# Side-chain swaps in a minibinder against a Kyanoviridae oxygenase

The target is a 2-oxoglutarate/Fe(II)-dependent oxygenase from unclassified Kyanoviridae.

Target sequence: MSIELNDFIHVYENALEPGICDFLINVFDTNTEKHEVIRNDKRPNFTQFNLTENCQISEQVNTIHNILIAKVFEYKKKYYEFVHDKCFPAINNFEQFRIKKYNQGGEDLFDTHVDVLDYDTARRFLSFMWYLNDVDEGGETVFTDMRIKPKKGSLLVFPPLWLFPHRGDAPISNAKYIMSVYLHYK

Starting binder: GYYVKLDNGDEVEILILAEHVFVFLKGEAYMMPREEMLPLIEKADDEEELKKLAREVIRRAKEKQQ

Every structure and effect described here comes from computational prediction, and none has been confirmed by experiment.

## The central strands

The first variant is Leu15Asn, on the binder's second strand, where the leucine rests against the target's Glu17 and Ile20. It is predicted to bind far more weakly than the starting design. Asparagine still reaches Glu17 but loses Ile20, and the binder's Leu17 comes away from the target's Ile67. A polar amide is probably poor cover for the isoleucine's hydrocarbon surface.

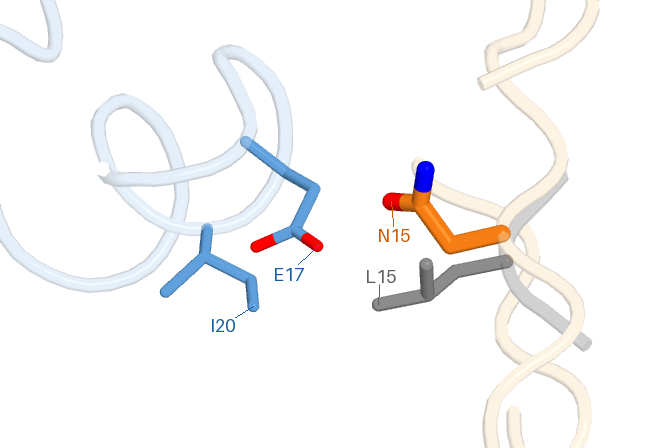
Leu15Asn beside the target's Glu17 and Ile20, with the old side chain in gray, the new one in orange and target residues in blue. Each close-up shows one of several predicted models, with close polar atoms joined by dashes; the text counts only contacts that most of the models share.

On the third strand, Phe22Asp replaces a ring that lies across the target's helical residues Thr63, Ile64 and Ile67. The predicted effect is strongly negative. Aspartate only grazes Ile67, and the neighbors rearrange: binder Leu17 leaves Ile67, Ala29 loses its backbone hydrogen bond to the target's Gln60, and Met31 trades the target's Glu59 for Ile64. The likely cost is a short, charged group sitting over a largely nonpolar patch.

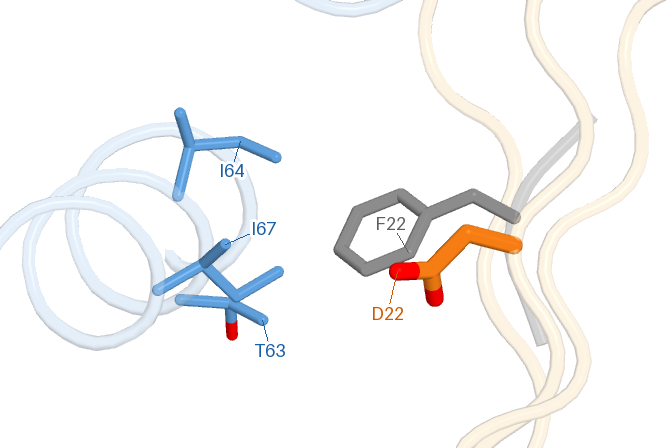
Phe22Asp with the target's Thr63, Ile64 and Ile67.

## The edge near target Pro18

Tyr3Phe removes the hydroxyl from a first-strand tyrosine that only brushes the target's Pro18. This variant outperforms the starting design in silico and becomes the best design so far. The phenylalanine settles against Pro18. Aromatic rings pair well with proline, and without a hydroxyl to keep solvated, this one may be freer to approach.

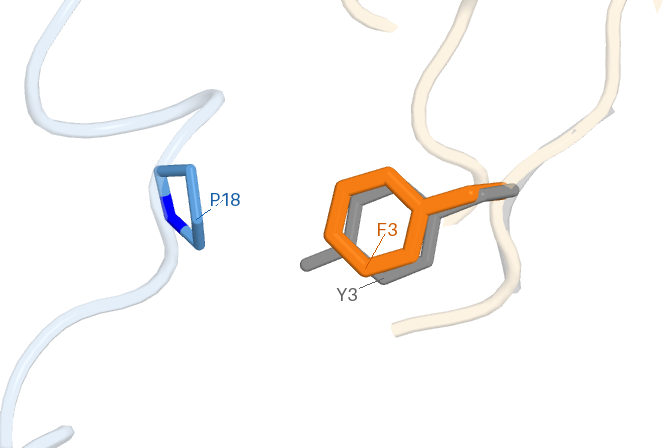
Tyr3Phe next to the target's Pro18.

Two swaps come together in Glu13Gln and Glu28Asp. The binder's Glu13, on the second strand, hydrogen-bonds to the backbone of the target's Gly19, while Glu28, on the fourth, skims the target's Phe23 and Asn26. The pair is expected to reduce affinity sharply relative to the best design so far. Yet Gln13 keeps the hydrogen bond and adds contact with the target's Glu17, and Asp28 skims the same residues as before. The contacts do not explain the loss, and neither swap can be singled out.

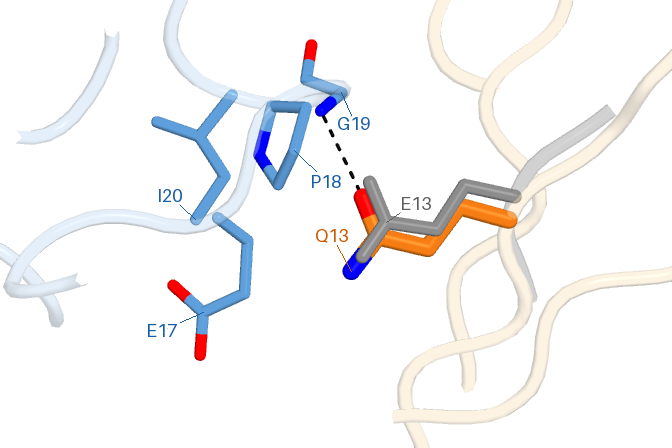
Glu13Gln with the target's Glu17, Pro18, Gly19 and Ile20.

## Across the two target helices

Phe22Leu puts an aliphatic side chain in place of the binder's ring over Thr63, Ile64 and Ile67. Predicted binding is essentially unchanged, and Phe22 stays. Leucine touches all three target residues only lightly, while the binder's Glu13 gains contact with the target's Glu17. Taken with the aspartate result, this suggests that nonpolar character matters more here than aromaticity.

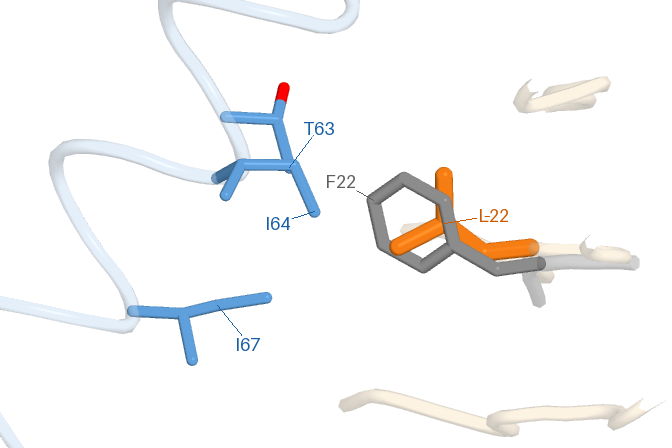
Phe22Leu with the target's Thr63, Ile64 and Ile67.

Glu13Arg reverses the charge of the binder side chain that bonds to the target's Gly19 backbone. It is predicted to diminish binding greatly. The modelled complex has no reliable arrangement, so new contacts cannot be read from it. Gly19 lies at the start of a helix, where exposed backbone NH groups typically welcome a carboxylate, and arginine would presumably be a poor substitute.

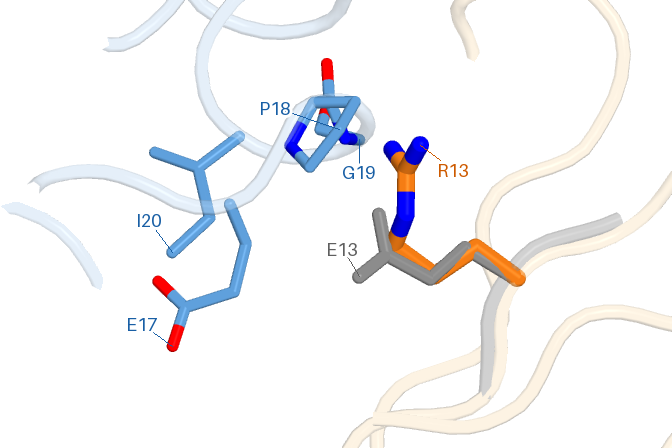
Glu13Arg overlaid on the earlier design's pose, with the target's Glu17, Pro18, Gly19 and Ile20.

The next variant combines Tyr2Lys, at a first-strand position with no consistent target contact, and Leu17Glu, in a binder loop that leans on the target's Ile67. Together they are predicted to boost binding, and both are carried forward in the new best design so far. Lys2 also makes no lasting contact. The binder's new Glu17 still leans on Ile67 but sits near the target's own Glu17, a pairing of like charges that would ordinarily be unfavorable. These contacts offer no clear reason for the gain, which could come from either swap or both.

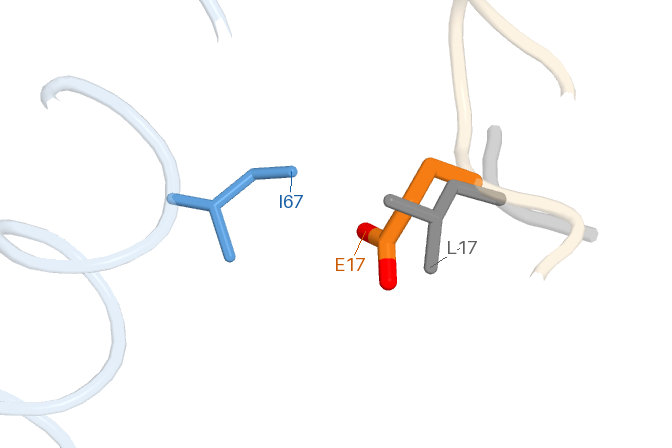
Leu17Glu next to the target's Ile67.

## The helix beginning at target Pro18

Glu13Tyr introduces a phenol ring where the binder's glutamate now both touches the target's Glu17 and bonds to the Gly19 backbone. The variant underperforms the best design so far in silico. Tyrosine spreads over the target's Glu17, Pro18 and Gly19 but forms no hydrogen bond there. Broader contact apparently does not make up for the missing carboxylate.

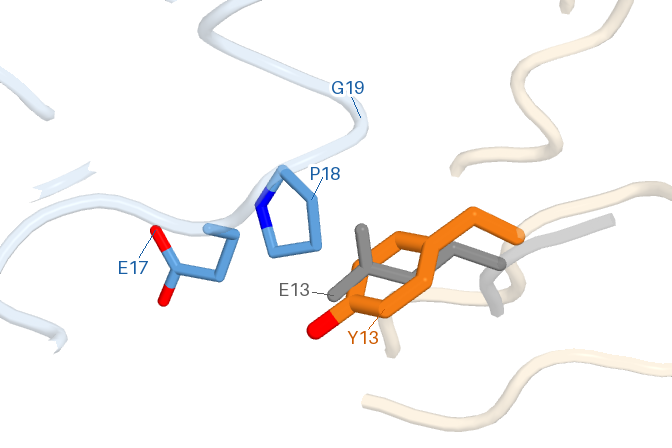
Glu13Tyr with the target's Glu17, Pro18 and Gly19.

Phe24Leu shrinks a third-strand residue that meets the target's Gly19, Ile20 and Phe23 on one helix and Ile64 on the other. Much weaker binding is predicted. Of those partners, leucine retains only Gly19. Unlike position 22, this site seems to need the reach and flat face of the ring, which bridges the two helices.

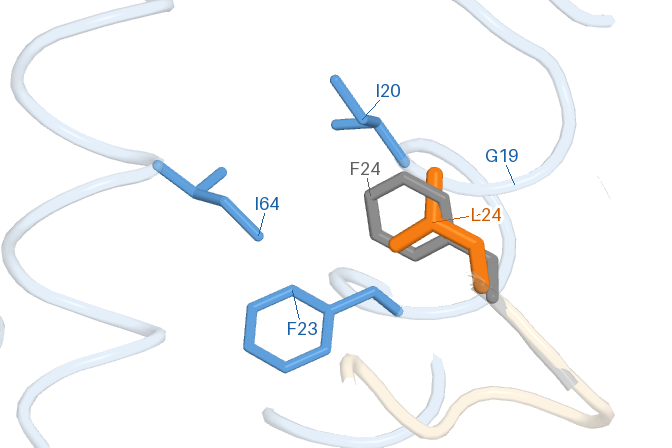
Phe24Leu among the target's Gly19, Ile20, Phe23 and Ile64.

## Between target Phe23 and Ile64

On the binder's fourth strand, Ala29Met lengthens a residue that nestles against the target's Phe23 and Gln60 and hydrogen-bonds to Gln60 through its backbone. The predicted effect is negative. Methionine keeps both neighbors and reaches Ile64, but the hydrogen bond disappears. The binder's Phe22 and Phe24 both lose Ile64, and its Glu17 loses Ile67. The longer side chain probably wedges in at the expense of the surrounding fit.

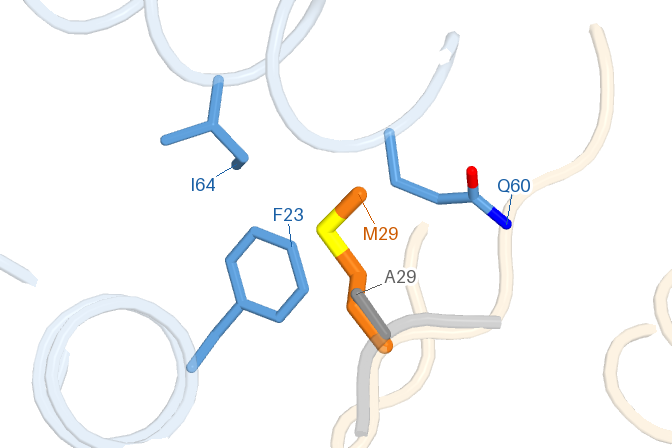
Ala29Met with the target's Phe23, Gln60 and Ile64.

Leu15Asp and Phe24Leu together alter two binder residues that share the target's Ile20, the first also touching Glu17 and the second Gly19, Phe23 and Ile64. This variant falls far short of the best design so far in silico, and its placement on the target is uncertain. Phe24Leu was already costly alone, so the aspartate's share is unknown, though a carboxylate between the target's Glu17 and Ile20 looks unsuited to either neighbor.

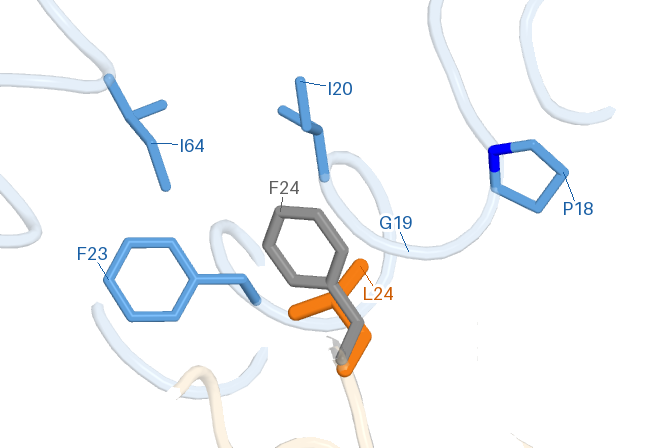
Phe24Leu overlaid on the earlier design's pose, with the target's Pro18, Gly19, Ile20, Phe23 and Ile64.

## Around target Glu17 and Pro18

Glu13Trp places an indole where the binder's glutamate meets the target's Glu17 and the Gly19 backbone. It is expected to reduce affinity substantially. Tryptophan lies on Pro18 and Gly19 without the hydrogen bond, and the binder's Phe3 loses Pro18, perhaps crowded out. Every replacement tried at position 13 removes the negative charge, which may be their common problem, although glutamine was tested only alongside another swap.

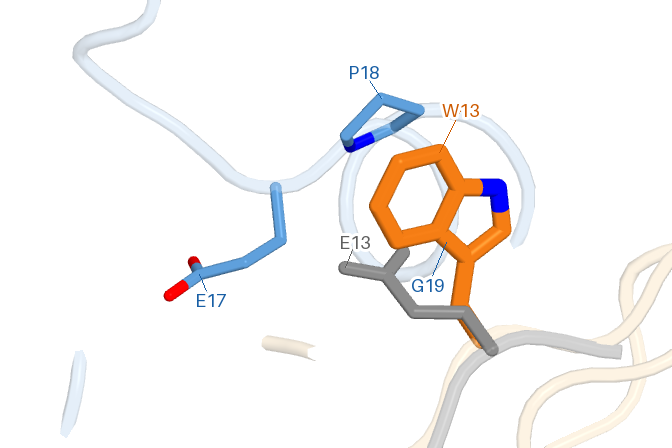
Glu13Trp with the target's Glu17, Pro18 and Gly19.

At the binder's N-terminus, Gly1Asn accompanies Phe3Leu. The glycine makes only glancing contact with the target's Glu17, and the phenylalanine sits against Pro18. The variant is predicted to bind much more weakly. Asn1 engages the target's Glu17 more fully, but Leu3 has no stable hold on the target. Losing the ring on Pro18 is a plausible cause and fits the Tyr3Phe result, but the two swaps are not separated.

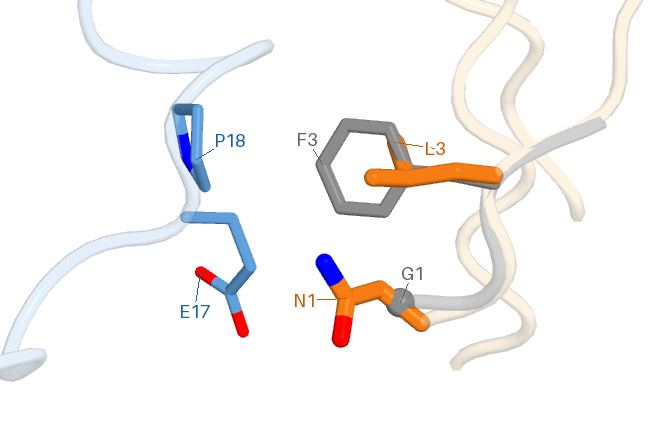
Gly1Asn and Phe3Leu with the target's Glu17 and Pro18.

## The surface around target Phe23 and Asn26

Gly27Ile adds a branched side chain to the loop between the binder's third and fourth strands, where the glycine backbone hydrogen-bonds to the target's Asn26. A large drop in binding is predicted, and the model finds no convincing way to seat the binder. Glycine can adopt backbone angles that are difficult for other residues, so isoleucine may strain this turn.

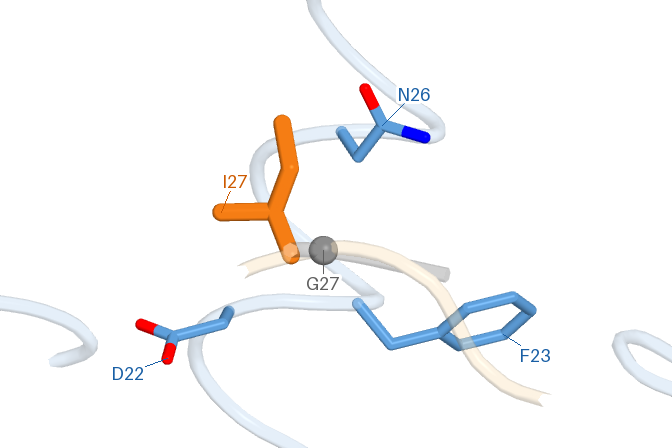
Gly27Ile overlaid on the earlier design's pose, with the target's Asp22, Phe23 and Asn26.

Gly27His tries a polar ring at the same glycine that bonds to Asn26. It too underperforms by a wide margin in silico. Histidine contacts the target's Asp22 and Asn26, but the backbone hydrogen bond is gone. With two such different side chains faring poorly, the turn probably depends on glycine's small size or flexibility.

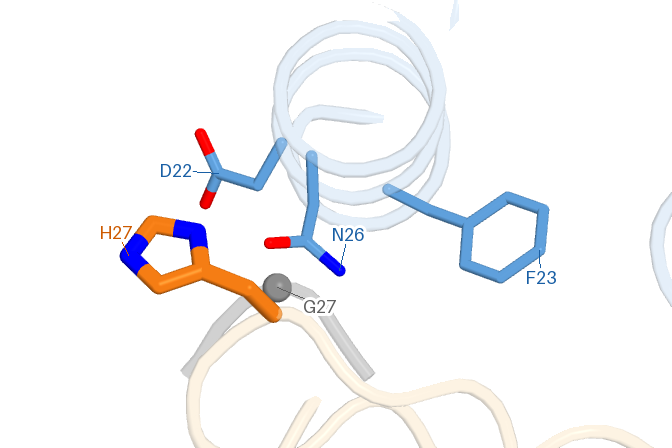
Gly27His with the target's Asp22, Phe23 and Asn26.

Ala29Gln comes with Gln65Asp. The binder's alanine touches the target's Phe23 and bonds to Gln60, while Gln65, near the binder's C-terminus, just grazes Gln60. The predicted effect is strongly negative. Asp65 makes no persistent contact. Gln29, like methionine, reaches Ile64 and loses the bond to Gln60; the binder's Gly27 also loses its bond to Asn26, and its Glu17 leaves Ile67. Crowding at position 29 would fit both variants, though Asp65 may contribute.

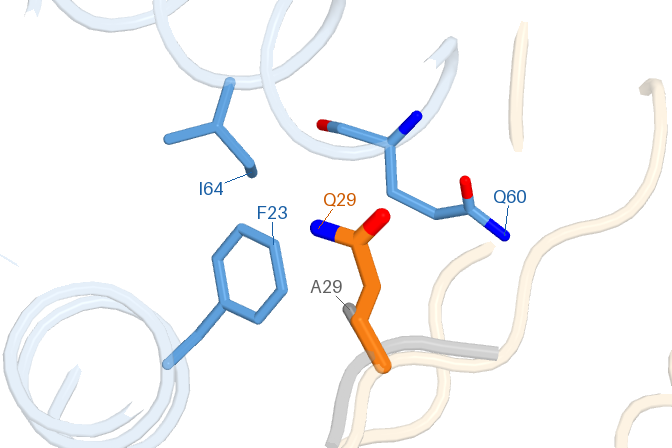
Ala29Gln with the target's Phe23, Gln60 and Ile64.

## What this target wants from a binder

The best design overall carries Tyr2Lys, Tyr3Phe and Leu17Glu. It is predicted to bind far more tightly than the starting design, with a confidently modelled interface.

Final binder: GKFVKLDNGDEVEILIEAEHVFVFLKGEAYMMPREEMLPLIEKADDEEELKKLAREVIRRAKEKQQ

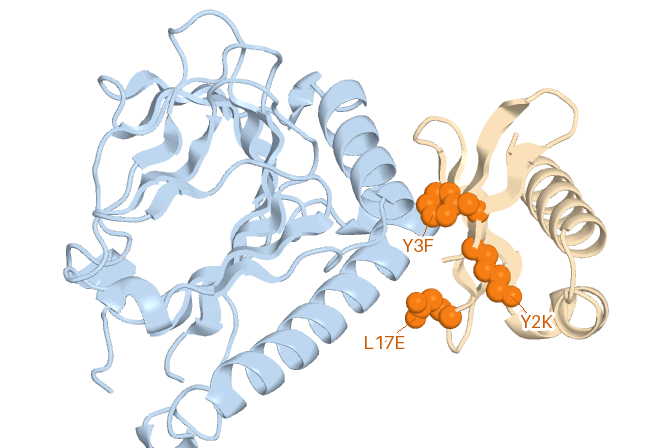
The whole final complex, with the target in pale blue, the binder in pale orange and the side chains that differ from the start as orange spheres.

The predictions favor a binder sheet that lays nonpolar side chains across two target helices. That means Phe24 bridging Ile20, Phe23 and Ile64, Leu15 covering Ile20, and phenylalanine or leucine at position 22 over Thr63, Ile64 and Ile67. The binder's His20 and Met31 also touch Thr63 but were never varied.

Around that center, they favor Phe3 against the target's Pro18, Glu13 at the Gly19 backbone, and the small Gly27 and Ala29, whose backbones bond to the target's Asn26 and Gln60. Binder Lys2 and Glu17 are supported only as a pair.

They argue against polar or charged groups at binder positions 15 and 22, shrinking Phe24 to leucine, replacing the carboxylate at 13, and adding bulk at 27 or 29. On this surface, extra contact from a larger side chain repeatedly fails to improve predicted binding when it costs a hydrogen bond.